Q: What is the target?

A: A histone acetyltransferase, or possibly one domain of it, paired here with a 63-residue minibinder. All the structures and binding outcomes that follow are computed predictions, not measurements.

Q: Where does the binder sit, given these sequences?

Target: MKVNIADLHPTQLYLSEKKLQDIQMLYQSAETNQVDPISILAFGDCLLITDGHHRAYQALLAGRDTISAEWDRDGGDELYHLYAQACEERKIYSVFDLEDRILAQDGYEAKWYNWCDGFNQAATLLLKR

Starting binder: DLELARRIFRGLFRNWDRIDREGPDDVDFDDVIDFDALGLDPETEAEIKRDLREFLHRVFGSV

In silico complex, binder last:
């Protein structure tokens, strides 16, 4: 299905420059029909991105209003709600708000993956309580 | 318990720059999270504080 990019809410604090470059090359090749749909989750009036932040960002830069999306198969992992909250506390409400959070790949791995490892562990324990 | 997690992380995230500046060992969780409003027994509260310190060490520390 097609969704408005403006309705997408991030669940990541950072983007990888390398991943963005890889997606940009797909759009330049005119093979945009080969770009997989992003994964989304309904949350209030928003659509949370559960997979595909880099695809959504590149679609926005390409001047697109919409992107192909599909519902996340797990149907609502509560962990993504907490990631969305983390984004909101950093004033990240839309795909456009990630423009100042693009990191080189090794910085992305060091900052984002370590953050996720710690956050996933603590959040999972709290969700189970 | 999603609401418990939301309240706890809200306290941490609203104070994130201060925590980053002061370091993971110096944060007093009672200053950033209203544990009295959460209605937790003292043992559960202590366990949560321990888990949160581990999270902060993973993100900010090199211990």
């Amino acid at each position: 299905m097609k969704v408005n990019i403006a309705d997408l809410h991030p669940t990541q604090l950072y983007l990888s420059e390398k991943k963005l470059q890889d997606i940009q090359m797909l759009y330049q090749s005119a093979e945009t029909n080969q770009v997989d749909p992003i994964s989304i989750l309904a949350f209030g009036d928003c659509l949370l991105i559960t997979d595909g932040h880099h695809r959504a960002y590149q679609a926005l830069l390409a001047g697109r209003d919409t992107i192909s999306a599909e519902w996340d198969r797990d149907g609502g992992d509560e962990l993504y709600h907490l990631y969305a909250q983390a984004c909101e506390e950093r004033k990240i409400y839309s795909v456009f708000d990630l423009e100042d959070r693009i990191l080189a790949q090794d910085g992305y791995e060091a900052k984002w993956y370590n953050w996720c490892d710690g956050f996933n562990q603590a959040a999972t324990l709290l969700l189970k309580r | 318990d999603l609401e418990l997690a939301r309240r706890i992380f809200r306290g941490l995230f609203r104070n994130w720059d201060r925590i980053d500046r002061e370091g993971p060992d110096d944060v007093d969780f009672d200053d950033v999270i209203d544990f009295d409003a959460l209605g937790l027994d003292p043992e559960t509260e202590a366990e949560i504080k321990r888990d949160l310190r581990e999270f902060l060490h993973r993100v900010f520390g090199s211990v």

A: On a mostly helical surface, spanning target residues E78 to R90 and A110 to R129. Nonpolar L82, W115, F119 and L126 lie among charged residues such as E89, D117 and R129. The binder meets them mainly with two helices. Each design is compared with the template, the best sequence so far, and mutations always refer to the binder.

Q: True or false: A5S with W16F weakens binding.

A: True, it is predicted to weaken, and the template stays. In helix 1, A5 rests against target L82 and L126, and W16 against target R90. The variant cannot be placed reliably, so its contacts are unknown and neither mutation can be singled out.

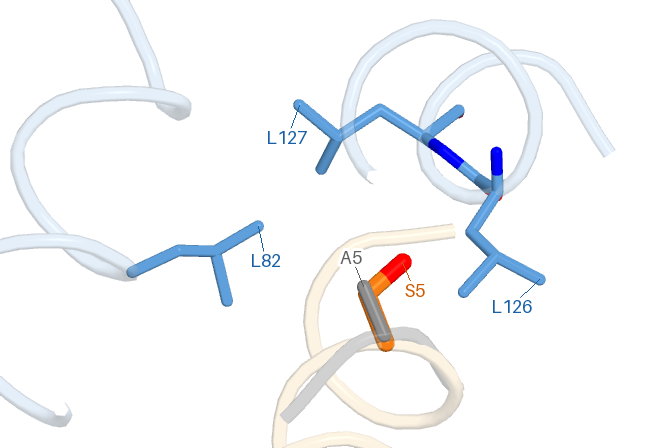
A5S near target L82, L126 and L127, with the old side chain gray, the new one orange and target residues blue. In every panel, a dashed line is a polar contact in that particular model; only those that persist from model to model count as bonds in the text.

Q: What is the consequence of D51A with G61A?

A: Improvement, as predicted, and this becomes the template. In helix 2, D51 lies against target L125, while A51 only grazes A122 and L125. Position 61 has no stable target contact either way. Removing a charge beside a leucine may help, as may alanine's preference for helices, but the two effects are not separated.

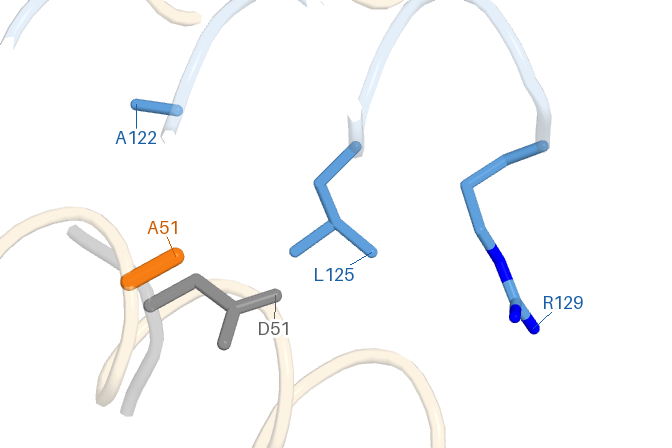
D51A with target A122, L125 and R129.

Q: Which direction does binding move with F55Y?

A: Sharply downward in the prediction. F55, in helix 2, covers target W115, G118 and F119. Tyrosine keeps G118 and F119 but trades W115 for A122, while binder S62 gains a hydrogen bond to target N114. The added hydroxyl may suit this nonpolar patch poorly.

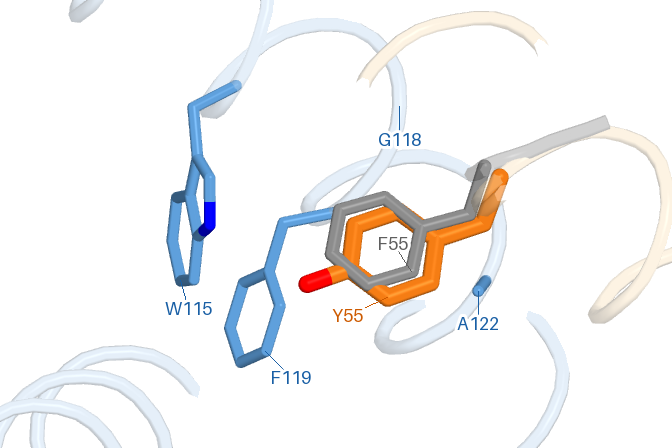
F55Y with target W115, G118, F119 and A122.

Q: Do L2V, L4A and F13L together improve binding, or are they a liability?

A: They are a large predicted liability. In the template's helix 1, L2 contacts target E78, L82 and L127, L4 contacts L126 and R129, and F13 contacts A86, E89, W115 and F119. Shrinking all three plausibly removes too much nonpolar surface, though no dependable binding pose emerges to confirm it.

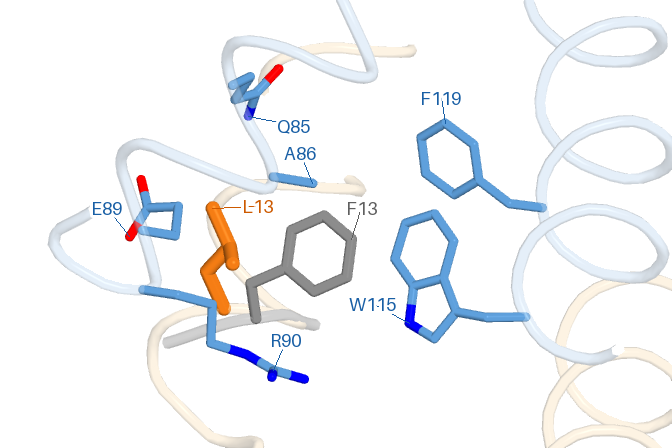
F13L, with the variant laid onto the earlier design's pose, beside target Q85, A86, E89, R90, W115 and F119.

Q: True or false: I8Y with E47Y weakens binding.

A: True, predicted binding falls steeply. Y8 keeps the contact I8 has with target L126 and adds A122. In helix 2, E47 lies on target L125 and forms a salt bridge with R129, whereas uncharged Y47 just brushes Q121. Binder D41 takes over the bridge, but F9 loses target L126 and F55 loses F119, suggesting that the pair shifts the whole interface.

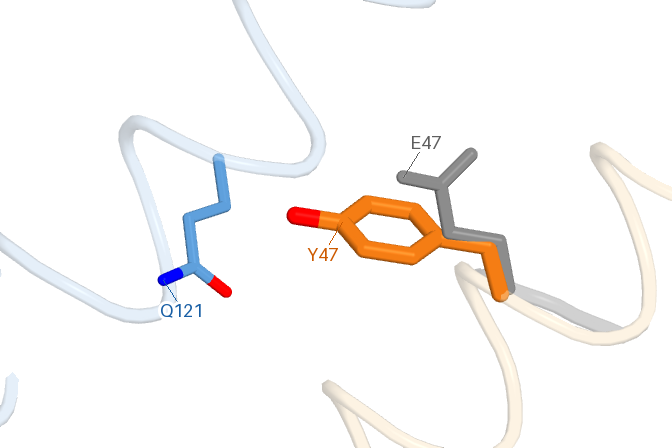
E47Y near target Q121, with the old binder laid onto the new pose.

Q: What verdict describes L4Q with F55Y?

A: Decline, and a large one in the model. L4 normally touches target L126 and R129, and F55 the patch around W115, but this variant's placement is too uncertain to read. F55Y already fares badly alone, so little can be said about L4Q.

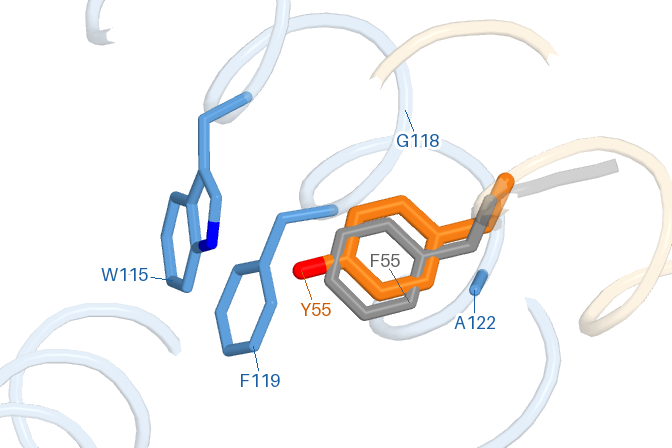
F55Y with target W115, G118, F119 and A122.

Q: Which way does binding move with V59M?

A: Far downward, by prediction. Valine and methionine both contact target W115 from late in helix 2, so the contacts do not explain the drop. The longer side chain may crowd that spot.

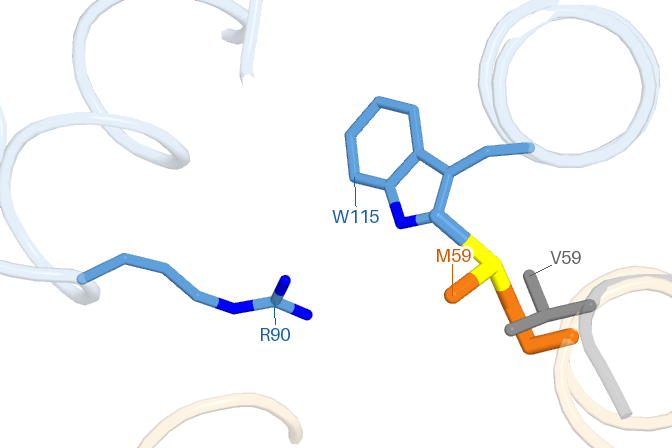
V59M with target R90 and W115.

Q: Is A5K an improvement or a liability?

A: A severe predicted liability. A5 nestles against target L82 and L126, and with lysine no credible pose is found. A long, charged side chain probably cannot fit where a methyl group meets leucines.

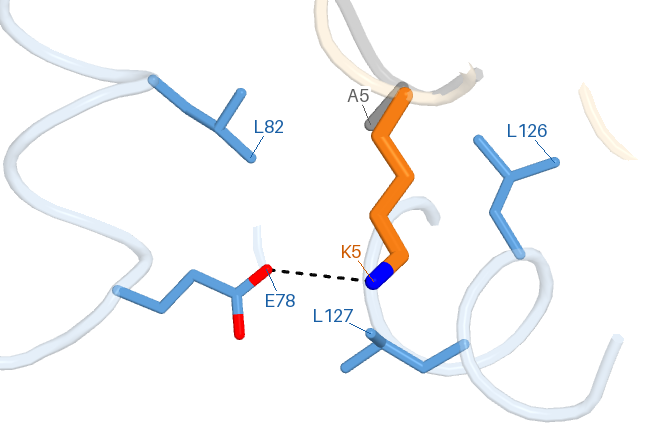
A5K with target E78, L82, L126 and L127.

Q: True or false: combining D1S, T44S and V59A weakens binding.

A: False, binding is predicted to strengthen, and all three enter the template. At the N-terminus, S1 keeps backbone hydrogen bonds to target L126 and L127 and adds R129. In helix 2, S44 retains threonine's hydrogen bond to R129 with less packing, and A59 still touches W115. Binder R58 gains a salt bridge with target D117. Smaller side chains may let the binder settle better, but no single mutation can take the credit.

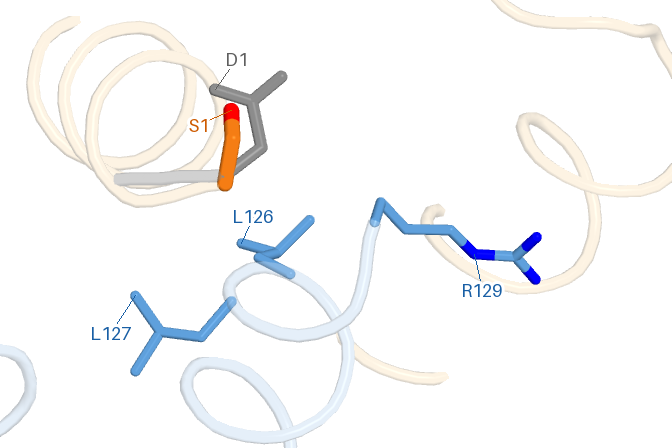
D1S with target L126, L127 and R129.

Q: Describe the consequence of F13H.

A: Improvement, in the prediction, so H13 joins the template. Like phenylalanine, histidine contacts target A86, E89 and W115. It gives up F119 but reaches Q85 and R90, hydrogen bonding to the latter. Binder R14 also gains contact with E89, while L4 loses L126. A polar ring seems to suit this border between aromatic and charged target residues.

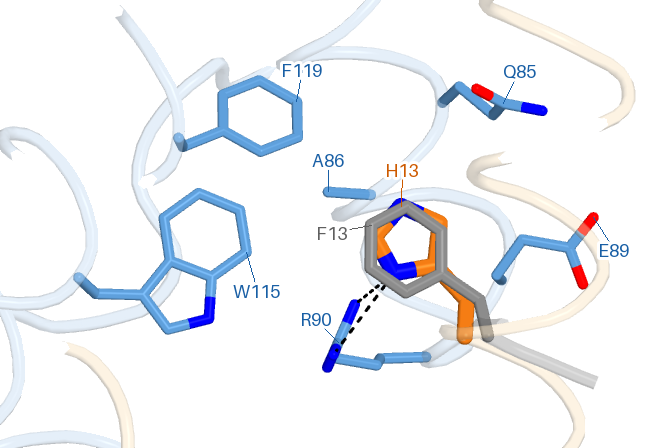
F13H with target Q85, A86, E89, R90, W115 and F119.

Q: Which direction does binding take with R14A, S44G and L52F?

A: Steeply downward, as modelled. A14 loses the salt bridge that R14 makes with target E89, and G44 loses the hydrogen bond to R129. In helix 2, L52 skims target A122, whereas F52 presses on A122 and L126. Binder H13 also loses packing against R90 and W115. Lost polar links and added bulk could each contribute.

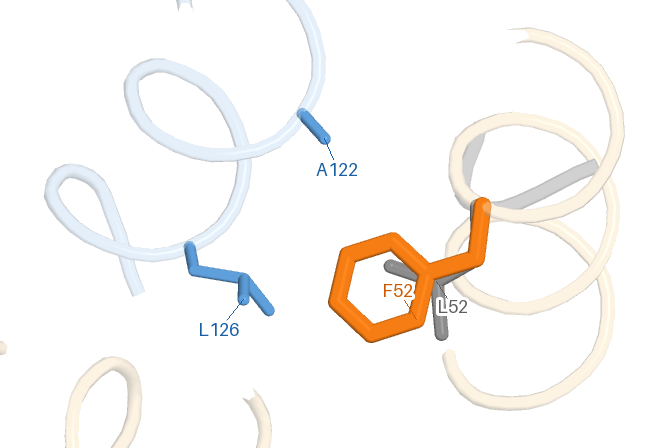
L52F with target A122 and L126.

Q: Does H13F with S44A improve binding, or is it a liability?

A: It is a predicted liability. F13 regains target F119 but gives up Q85 and the hydrogen bond to R90, and binder R14 loses its packing against E89. A44 has no hydroxyl to bond with target R129. Either change could matter.

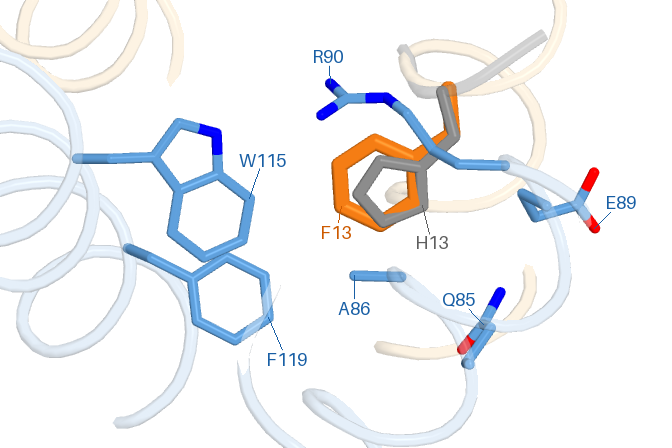
H13F with target Q85, A86, E89, R90, W115 and F119.

Q: True or false: H13F with A51S weakens binding.

A: True, the model has it weakening. The hydrogen bond to target R90 again disappears. A51 sits against target A122, while the more polar S51 only lightly meets Q121, A122 and L125. Reversing F13H could account for the decline by itself.

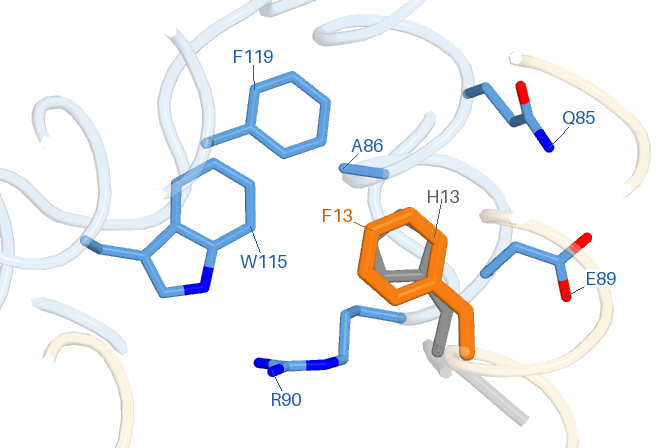
H13F with target Q85, A86, E89, R90, W115 and F119.

Q: And a verdict on S1D with H13F?

A: Decline, according to the prediction. D1 makes the same backbone hydrogen bonds as S1, to target L126, L127 and R129, so these do not require serine. F13 once more lacks the bond to R90, making it the likelier cause.

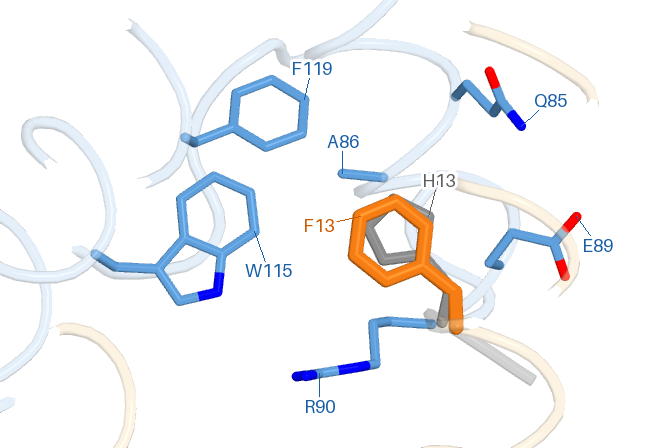
H13F with target Q85, A86, E89, R90, W115 and F119.

Q: Where does binding move with L2V alone?

A: Nowhere; predicted binding stays about flat, and the template keeps leucine. The shorter valine holds target L127 but lets go of E78 and L82, while binder L4 regains L126. That may compensate, or the lost contacts may matter little.

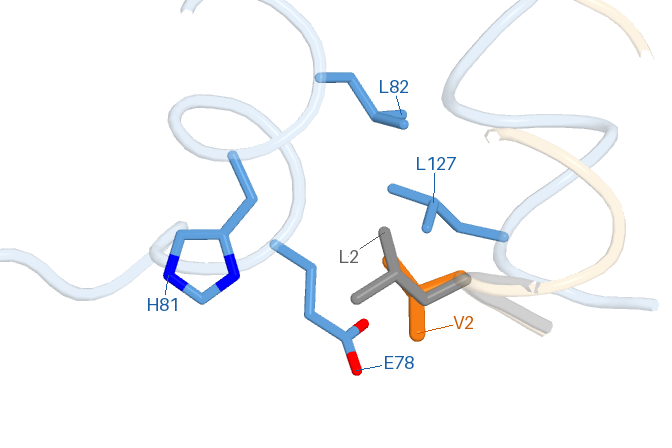
L2V with target E78, H81, L82 and L127.

Q: Does R6K help binding or hurt it?

A: Neither; it is predicted to be roughly neutral and is not kept. Both long, positive side chains lie against target Q85 from helix 1, and the hydrogen bond involving backbone survives the swap.

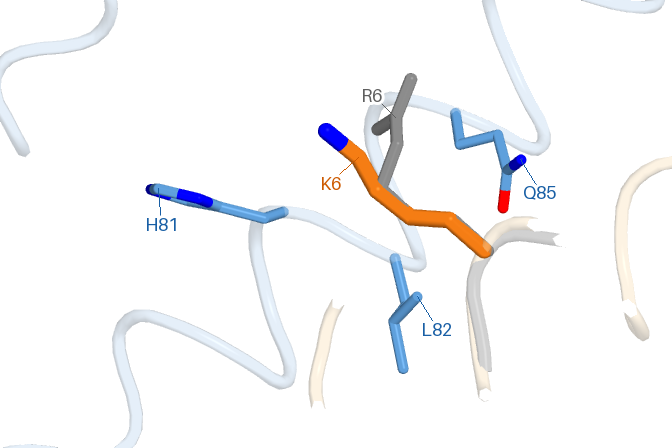
R6K with target H81, L82 and Q85.

Q: True or false: R6S weakens binding.

A: False; predicted binding barely shifts, and R6 stays. Serine keeps the backbone hydrogen bond with target Q85 and replaces arginine's packing with a further hydrogen bond, while binder R14 loses packing against E89. Position 6 appears to need neither length nor charge.

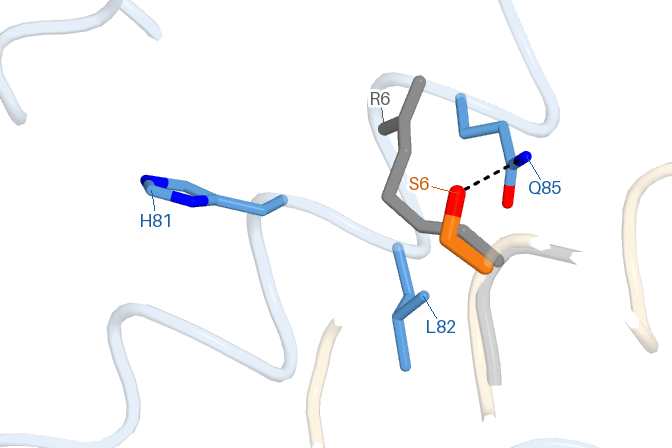
R6S with target H81, L82 and Q85.

Q: What follows from F55W?

A: Nothing, to speak of, in the prediction, so F55 remains. Tryptophan preserves contact with target W115, G118 and F119 and hydrogen bonds to the backbone of W115, while binder R58 loses G118. Size alone therefore seems unlikely to explain tyrosine's result, though that came on an earlier template. Staying against W115 may matter more.

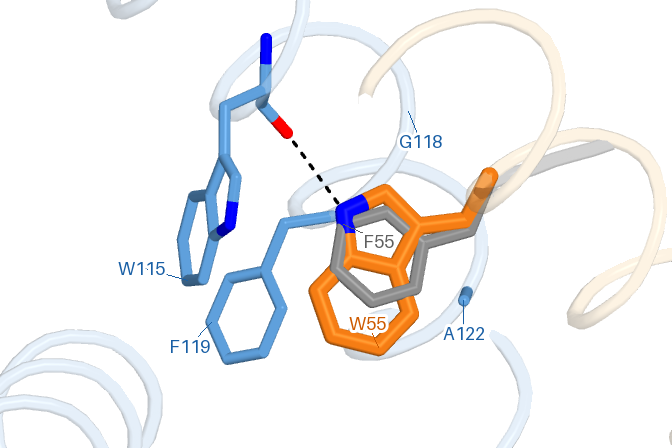
F55W with target W115, G118, F119 and A122.

Q: Which direction does binding move with L2F and L52F?

A: Downward, as computed. F2 keeps leucine's contacts and adds target H81, and F52 leans on A122 and L126, but binder R6 loses packing against Q85. The extra bulk may disturb the fit. Both designs containing L52F fare worse, although neither isolates it.

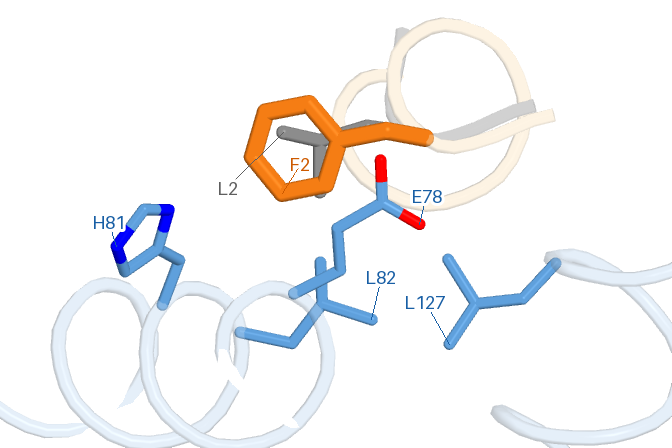
L2F with target E78, H81, L82 and L127.

Q: Which design is best overall?

A: The template established by F13H, which carries D1S, F13H, T44S, D51A, V59A and G61A. It is predicted to bind far better than the starting design, with a confidently modelled interface.

Final binder: SLELARRIFRGLHRNWDRIDREGPDDVDFDDVIDFDALGLDPESEAEIKRALREFLHRAFASV

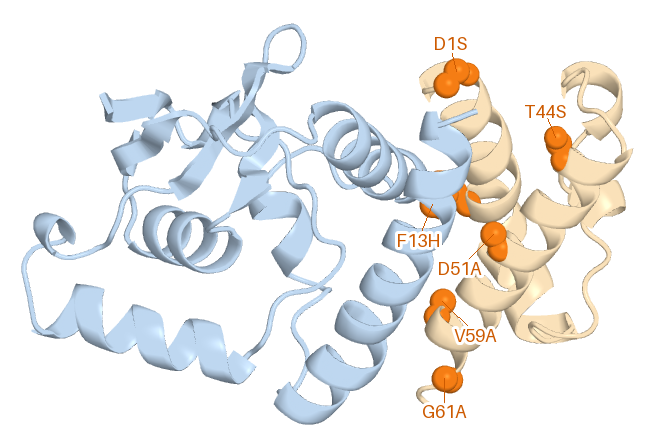
The final complex, with the target pale blue, the binder pale orange and side chains that differ from the start as orange spheres.

Q: What does this target want from a binder?

A: The predictions favor a close-fitting nonpolar center. Binder A5, I8, F9 and I48 cover target L126, with A5 and F9 also meeting L82, though F9 and I48 are never varied. Position 5 seems to need a small nonpolar side chain, and position 55 a phenylalanine or tryptophan against target W115, G118 and F119. Alanine suits 51 and 59, although both arrive alongside other mutations.

Around that center, they favor polar partners. The clearest is histidine at 13, bonding to target R90. The best design also pairs binder R14 with target E89, R58 with D117, and S44 and E47 with R129. Position 6 tolerates lysine or serine, and position 2 valine.

The predictions argue against lysine at 5, tyrosine at 55 and methionine at 59. With less certainty, they also discourage adding aromatic bulk at 8, 47 or 52, stripping away the polar links, or shrinking several of helix 1's nonpolar side chains at once.